# Mutating a nanobody against a Natrialbaceae polyketide cyclase

The starting design was a nanobody (VHH) modelled with all three CDR loops against a largely helical face of its target, a polyketide cyclase from Natrialbaceae.

Target sequence: MSDDRPVAVTLENRLMSNGYYVTDYEETDGGIDLTYEAVSESETVTSHEVGVVVRTVLTIDDEREDWNPGRLEVTSTTTDGSVRGRWHVEASWFRELAGGLSSLEFSERVLETVRTPLEE

Starting nanobody: DVQLVESGGGLVQAGGSLRLSCAASGFTLSDYSMYWGRQAPGKGREWVSDIQELFGGIYYASSVKGRFTISRDNAKNTLYLQMNNLKPEDTALYYCVKEQWGSKGGRDVWGQGTQVTVSS

Computed backbone of the complex, before any changes:
């Protein structure tokens, strides 16, 4: 059975199950610009939640023969709108992962992009 | 030449313990996400436990949580599954898998499996 729902709807639904509520979603040049709010004790984005978002994107990729992720830009906020952090995944990194790049190297690249208000 | 070779299976009485090994060659095991699966006679394949290098984490199926422990020894390039308090329903062929995220299954590598039989 094919899934006719937009990727945005599927992604939003699955992130909500993990406590991450999408507040903005845009597609540009094949990429995704995503903002979500988290109900969390942590005031800054954690590697765990980066992993939840990325694994969700990758499971959608595996489920849809006709879709692959482009560049992913992510902003995480508190429920009152304060920024918890920003990070991204380059489109080429998704392709390299599919082609044999190790999970460890991929994860390290993504985590190196994390910027938080406290690390300025 | 990527290869996974399982060992450590056998016949054990209910309540007993076994430790399975999955020796990896041709790649550095700690750089990739790895999992154990099993297949009971006449049943479909069932995911048992994984150790994720994609942003970290260790996960278990509810049927084995608290009884089984996944681990690895990086010096020996070997994945383990410690199985305690074994039950007849744990009887299955156990296999390890090297997971390549984003490949849509096309680059996953499977071991041949090791048989575990639990007598009542």
């Amino acid at each position: 059975m094919s899934d006719d729902r937009p990727v945005a709807v599927t992604l939003e639904n699955r992130l909500m199950s993990n406590g991450y509520y999408v507040t903005d979603y845009e597609e540009t040049d094949g990429g995704i610009d995503l903002t979500y709010e988290a109900v969390s004790e942590s005031e800054t984005v954690t590697s765990h939640e980066v992993g939840v978002v990325v694994r969700t994107v990758l499971t959608i990729d595996d489920e849809r023969e006709d879709w692959n992720p482009g560049r992913l830009e992510v902003t995480s906020t508190t429920t009152d709108g304060s920024v918890r952090g920003r990070w991204h995944v380059e489109a080429s990194w998704f392709r390299e992962l599919a082609g044999g790049l190790s999970s460890l190297e991929f994860s390290e690249r993504v985590l190196e992009t994390v910027r938080t208000p406290l690390e300025e | 030449d990527v290869q996974l070779v399982e060992s450590g299976g056998g016949l054990v009485q209910a309540g007993g313990s076994l430790r399975l090994s999955c020796a990896a060659s041709g790649f550095t095991l700690s750089d990739y996400s790895m999992y154990w699966g099993r297949q009971a006679p006449g049943k479909g394949r069932e995911w048992v436990s994984d150790i994720q290098e994609l942003f970290g984490g260790i996960y278990y199926a509810s049927s084995v949580k608290g009884r089984f422990t996944i681990s690895r020894d990086n010096a020996k390039n070997t994945l383990y599954l410690q199985m305690n308090n074994l039950k007849p329903e744990d009887t299955a062929l156990y296999y390890c898998v090297k997971e390549q995220w984003g490949s849509k299954g096309g680059r996953d590598v499977w071991g041949q499996g090791t048989q575990v039989t639990v007598s009542s």

All gains and losses in binding, like the structures behind them, were computed and not measured. Residues are numbered sequentially along each chain, without an antibody numbering scheme.

In CDR1, the backbone of D31 hydrogen-bonded to that of target S103 and L104. In CDR2, F55 lay on a mostly hydrophobic patch formed by target V50, G51, V54, F106, S107, V110 and L111, while Y59 hydrogen-bonded to target R55. In CDR3, W101 rested against target L58 and L97, and K104 formed a salt bridge with target D61.

## 1. D31→L, R107→W

Together, D31→L and R107→W were predicted to be deleterious. The nanobody shifted, and position 31 traded its backbone hydrogen bonds with target S103 and L104 for packing against target L58 and D62. Binder R107 had hydrogen-bonded to the backbone of target A98, whereas tryptophan found no lasting partner. The new packing apparently did not repay the lost polar contacts, and the starting design was kept.

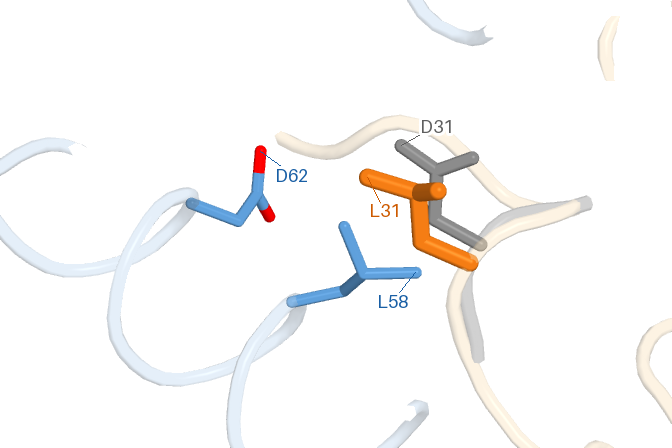
D31→L beside target L58 and D62, with the old binder laid onto the new pose, the old side chain gray, the new one orange and target residues blue. Only one of the repeated predictions is pictured each time, with dashes for its possible hydrogen bonds; some don't hold up in repeat predictions, and the text doesn't count them.

## 2. Y59→A, G102→H, S103→T, K104→V

The mutant carrying Y59→A, G102→H, S103→T and K104→V was less likely to bind, by the model, and was dropped. It could not be placed reliably, leaving only the old contacts as clues. Alanine could not reproduce the tyrosine's hydrogen bond to target R55, nor valine the lysine's salt bridge with target D61.

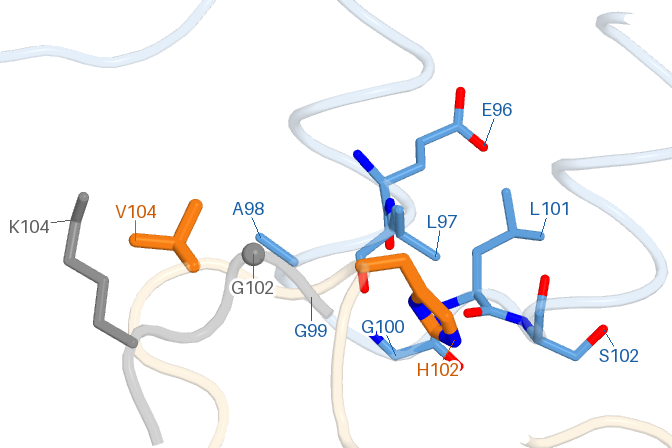
K104→V and G102→H laid onto the earlier pose, with target E96 through S102.

## 3. W101→F, G102→R

W101→F with G102→R was predicted to be strongly deleterious, and gave no dependable pose. Phenylalanine offered target L58 and L97 a smaller ring, while arginine added bulk where glycine had only grazed target D61, D62 and A98. Crowding of the loop was one possible cause.

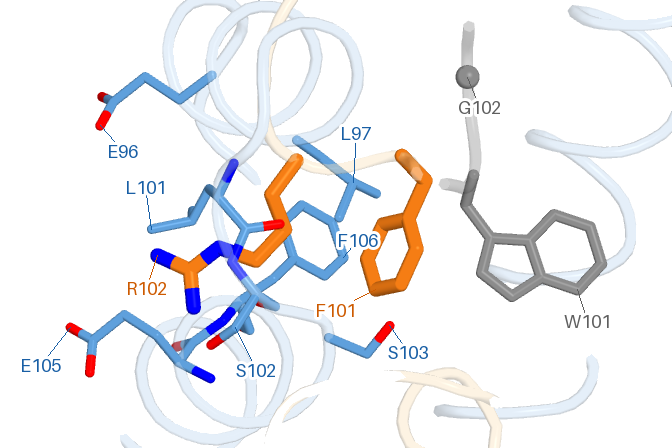
W101→F and G102→R on the earlier pose, near target L97, L101 and F106.

## 4. S30→R, Q52→N

The pair S30→R and Q52→N was predicted to be beneficial. Their own contacts did not explain why: R30 only brushed target L104, and position 52 had no steady partner before or after. Elsewhere, binder D50 gained a salt bridge with target R55, binder Y59 packed against that arginine, and binder L54 moved from target R55 and S103 to S107. The benefit may therefore have been indirect. Both mutations were carried forward in the best design so far.

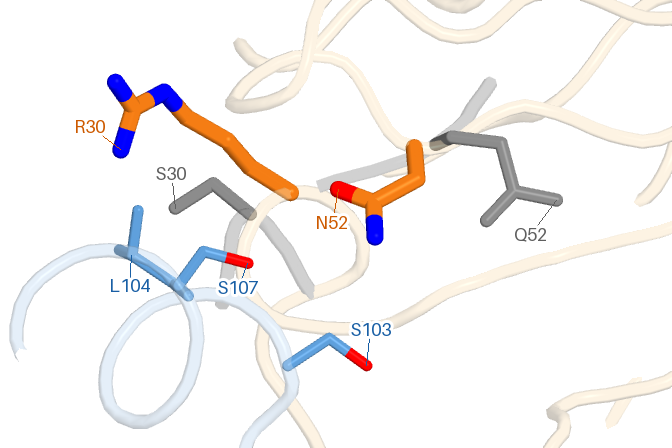
S30→R and Q52→N with target S103, L104 and S107.

## 5. L54→W, F55→A

With L54→W and F55→A, the nanobody was far less likely to bind, by the model. Alanine removed the ring covering target V50, G51, V54, V110 and L111. No reliable pose emerged, suggesting that in this background a neighboring tryptophan could not make up the loss.

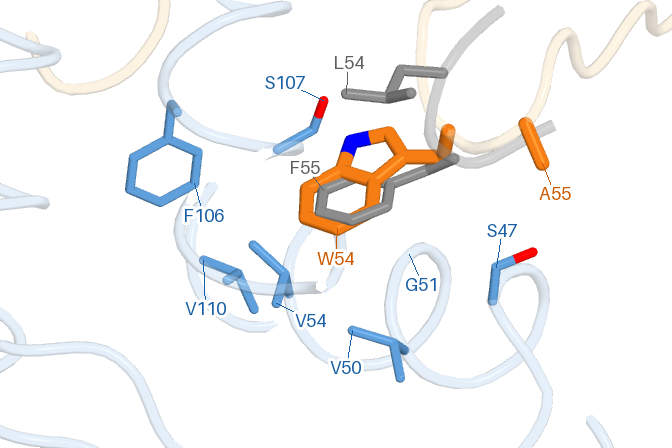
L54→W and F55→A beside target V50, V54, F106 and V110.

## 6. E53→V, L54→W

Combining E53→V with L54→W was predicted to be strongly deleterious. Valine reached target S103 and L104, where glutamate had made no steady contact, and tryptophan added target V54 and L58 to leucine's contact with target S107. However, binder F55 lost its packing against target V110, binder W101 against target R55, and binder K104 against target D61. Adjacent large rings at 54 and 55 may have disturbed the nanobody's seating.

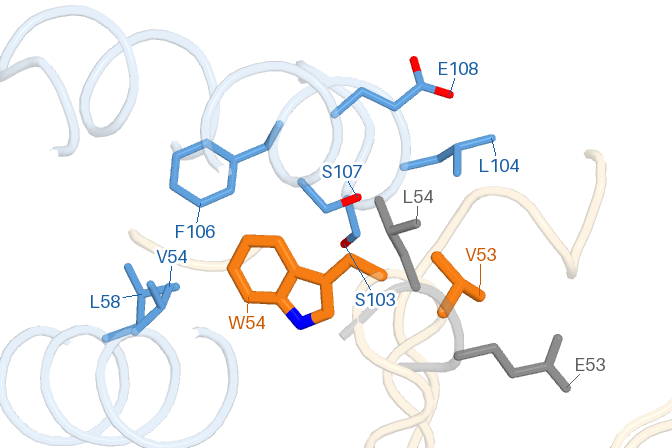
L54→W and E53→V among target V54, L58, S103, L104 and S107.

## 7. K104→D, R107→K

By the model, K104→D and R107→K made binding much less likely, and the pose became uncertain. Binder K104 had paired with target D61 and hydrogen-bonded to the target backbone at D61, R64 and W67. Aspartate would bring a negative charge to that acidic site, a plausible source of repulsion. The hydrogen bond from binder R107 to target A98 may also have suffered.

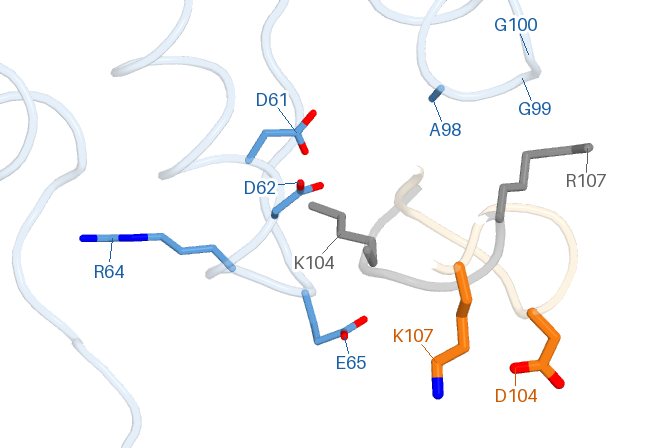
K104→D and R107→K laid onto the earlier pose, with target D61, D62, R64 and A98.

## 8. R30→Q, G102→I

The prediction for R30→Q with G102→I was strongly deleterious, with no trustworthy placement. Binder R30 had only skimmed target L104, but the backbone of G102 had hydrogen-bonded to target D62. A branched side chain may have prevented that close approach or disfavored a turn open to glycine.

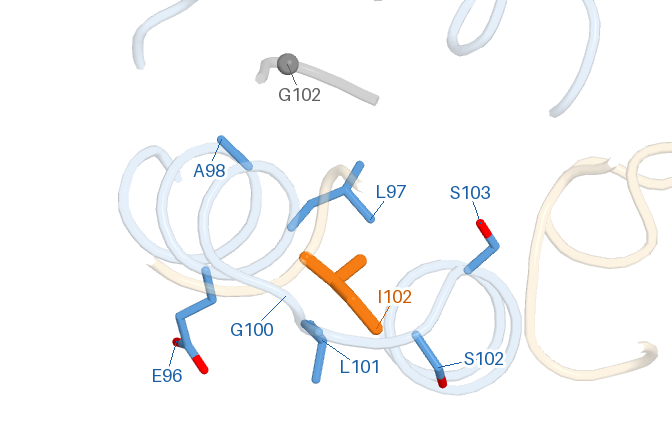
G102→I on the earlier pose, near target E96, L97 and A98.

## 9. R30→E, G56→Y, Y59→N, G102→N

R30→E, G56→Y, Y59→N and G102→N left the nanobody far less likely to bind, by the model. The set reversed a charge, removed the ring lying against target R55 and replaced loop glycines, including the one bonded to target D62. The pose was unresolved, and no single mutation could be blamed.

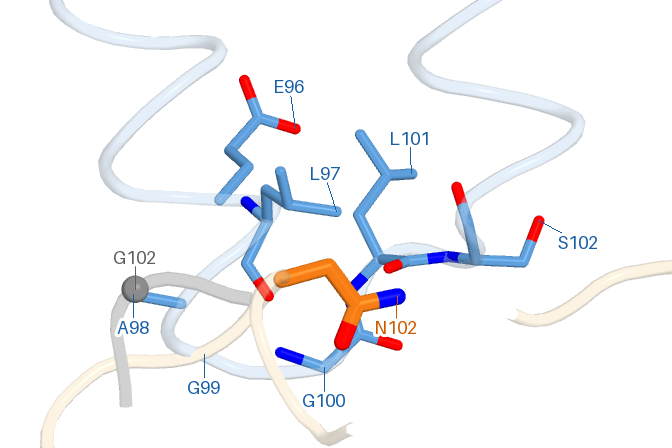
G102→N laid onto the earlier pose, alongside target E96 through S102.

## 10. Y32→F, S33→T, F55→N, Y59→H

The mutant with Y32→F, S33→T, F55→N and Y59→H was much less likely to bind, by the model, and lacked a convincing pose. Small, polar asparagine seemed a poor substitute for phenylalanine on the hydrophobic patch. The other mutations also altered residues touching target S102, S103 and R55, so they may have shared the cost.

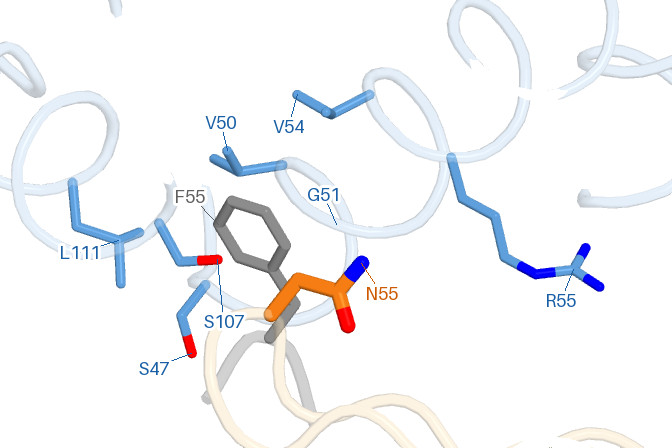
F55→N on the earlier pose, with target V50, G51, V54 and L111.

## 11. S33→R, Y59→F, W101→P, K104→A

As a group, S33→R, Y59→F, W101→P and K104→A were predicted to be highly deleterious. No firm pose was found. Binder W101 had lain against target R55, L58, T59 and L97 and shared a backbone hydrogen bond with target A98; proline would cover less and constrain the loop. The side chains that bonded to target S103 and D61 were gone too.

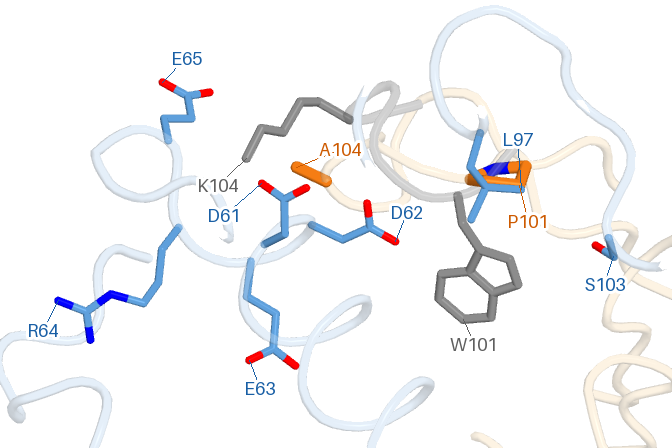
W101→P and K104→A with target D61 through E65, L97 and S103.

## 12. E53→V, L54→W, F55→A, W101→L

As a group, E53→V, L54→W, F55→A and W101→L were predicted to be beneficial. The pose shifted, and W54 took over the patch vacated by F55, contacting target V50, G51, V54, F106, S107, V110 and L111. Binder V53 settled against target S103, L104 and S107, with a backbone hydrogen bond to the last. Binder L101 met target L58, L97 and F106, although the salt bridge from binder D50 to target R55 was lost.

Mutants 5 and 6 had each contained only part of this set. One reading was that tryptophan needed both room from A55 and support from V53, though the contribution of L101 was not isolated. All four mutations entered the best design so far.

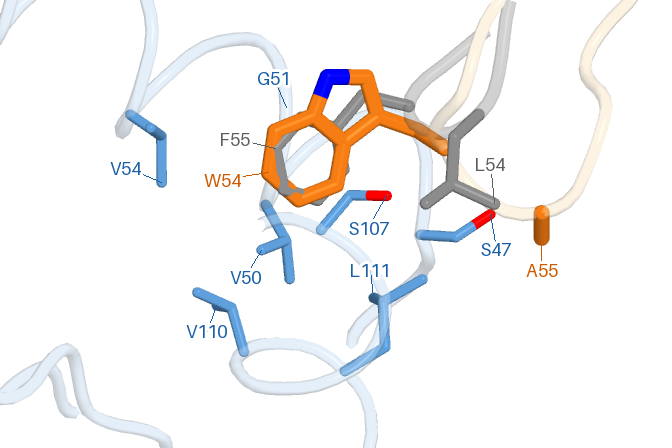
L54→W and F55→A beside target V50, G51, V54, V110 and L111.

## 13. V53→L, K104→R

V53→L plus K104→R was predicted to be strongly deleterious, and the mutant could not be positioned with confidence. Both mutations preserved chemical class but changed shape. Leucine may have been too long for valine's place against target S103, L104 and S107, or arginine may have fitted less well beside target D61.

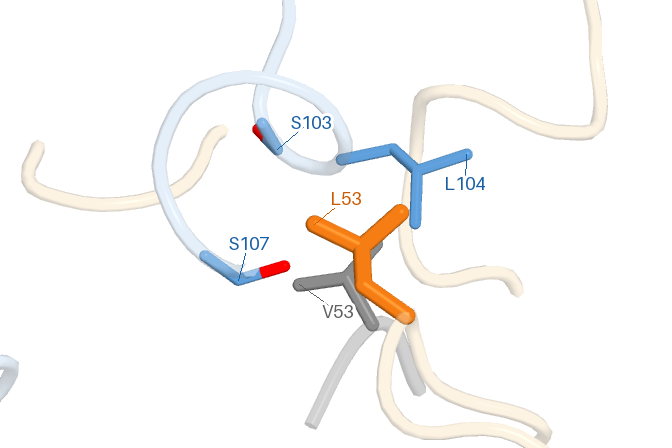
V53→L laid onto the earlier pose, with target S103, L104 and S107.

## 14. N52→E, L101→R

With N52→E and L101→R, the nanobody was more likely to bind, by the model. Glutamate hydrogen-bonded to target H48, replacing binder Y59 in that role, whereas asparagine had lacked a steady partner. Arginine kept contact with target L58 but gave up L97 and F106, and sat near the like-charged target R55.

Further along CDR3, G102 gained a backbone hydrogen bond to target D62, and K104 regained bonds to the backbone of target D61 and R64. These polar gains may have outweighed any repulsion. Both mutations were kept in the best design so far, their separate effects unknown.

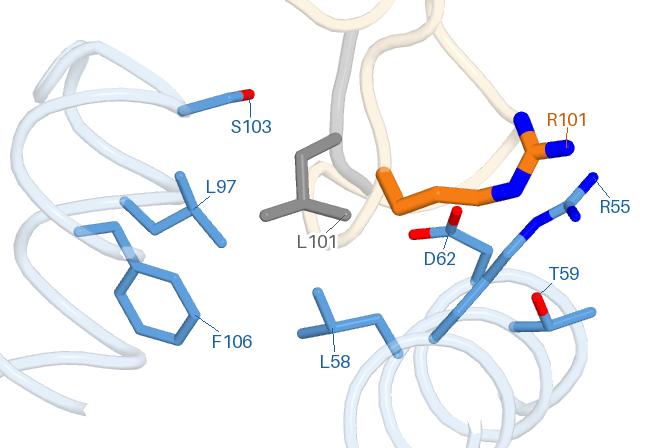
L101→R among target R55, L58, D62, L97 and F106.

## 15. Y32→F, V53→T, G102→R, G106→N

By the model, Y32→F, V53→T, G102→R and G106→N made binding far less likely, with no settled pose. Threonine put a hydroxyl where valine had packed against target S103, L104 and S107. Both glycines had lain near target D62, where larger residues may have crowded the loop.

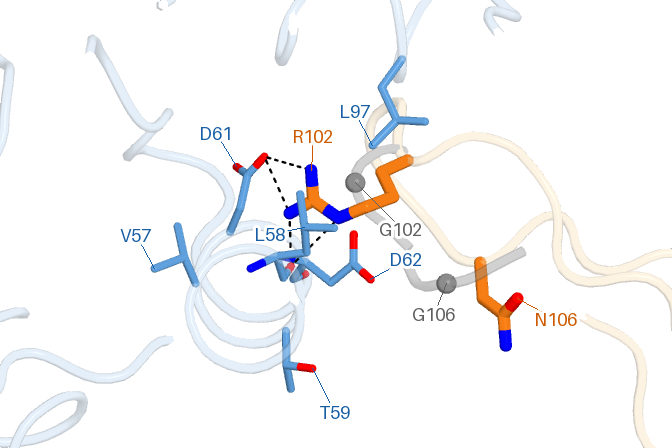
G102→R and G106→N with target L58, T59, D61 and D62.

## 16. Y32→D, Y59→R, G102→A, G105→L

A strongly deleterious effect was predicted for Y32→D, Y59→R, G102→A and G105→L. The tyrosines had packed against target S102, S103 and H48, and both glycines had hydrogen-bonded through their backbones to target D62. Lost packing and a distorted CDR3 were both plausible, but there was no reliable pose to distinguish them.

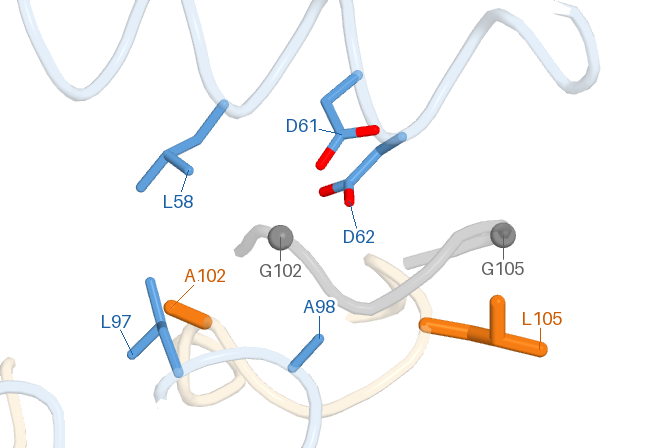
G102→A and G105→L on the earlier pose, near target L58, D61 and D62.

## 17. R30→I, D31→S, Y59→R, R101→K

The mutant bearing R30→I, D31→S, Y59→R and R101→K was much less likely to bind, by the model. Position 30 still only grazed the target, and S31 retained the backbone bonds to target S103 and L104. Position 59 exchanged packing against target H48 for a positive charge near target R55. Binder K101 left target L58 to hydrogen-bond with the target backbone at L97, G99 and L101, while binder G102 and S103 lost their backbone bonds to target D62. Repulsion and the rearranged loop may both have contributed.

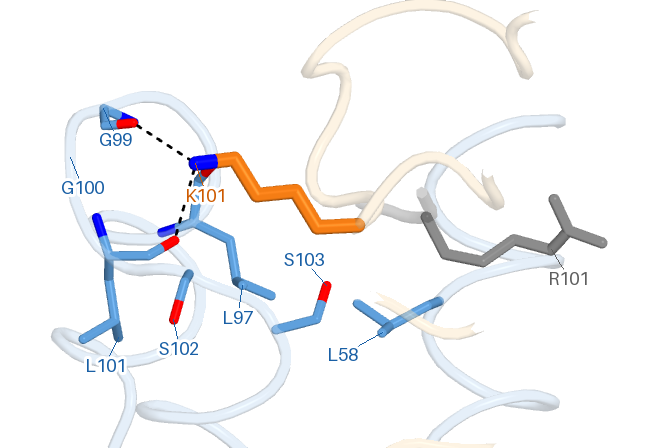
R101→K with target L58, L97, G99 and L101.

## The resulting design

Mutant 14 was the best overall and, by the model, far more likely to bind than the starting design. Its interface was confidently predicted, and its net mutations were S30→R, Q52→E, E53→V, L54→W, F55→A and W101→R.

Final nanobody: DVQLVESGGGLVQAGGSLRLSCAASGFTLRDYSMYWGRQAPGKGREWVSDIEVWAGGIYYASSVKGRFTISRDNAKNTLYLQMNNLKPEDTALYYCVKEQRGSKGGRDVWGQGTQVTVSS

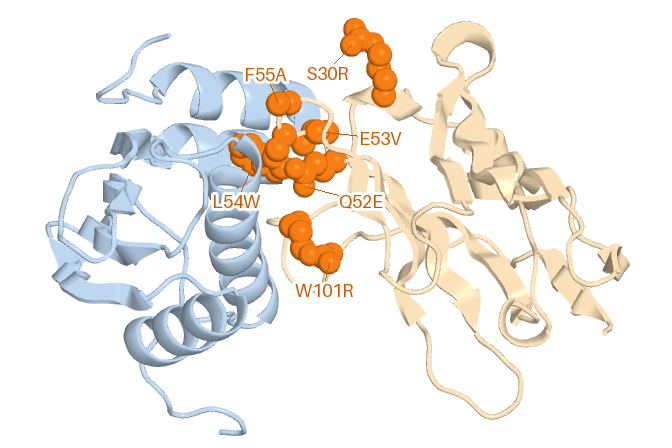
The whole final complex, with the target pale blue, the binder pale orange and side chains that differ from the start as orange spheres.

## What this target wants from a binder

The predictions favored a large aromatic side chain on the patch around target V50, V54, V110 and L111. Binder F55 filled that role at first, and later W54 did, flanked by a compact hydrophobic V53 and a small A55. Nearby, they favored backbone hydrogen bonds from binder position 31 to target S103 and L104, with Y32 packed alongside.

At acidic target D61 and D62, the favored designs kept lysine at binder 104 and glycines at 102 and 105, whose backbones could approach closely. Position 101 accepted tryptophan, leucine or arginine in different backgrounds, each touching target L58. In the best design, binder E52 and Y59 met target H48, and binder E99 paired with target R55.

The predictions argued against leaving the hydrophobic patch uncovered, placing large rings at both 54 and 55, or replacing binder Y59, G102 or K104. Because every mutant carried several mutations, these preferences applied to combinations: substitutions disfavored in one setting could be favored once their neighbors changed too.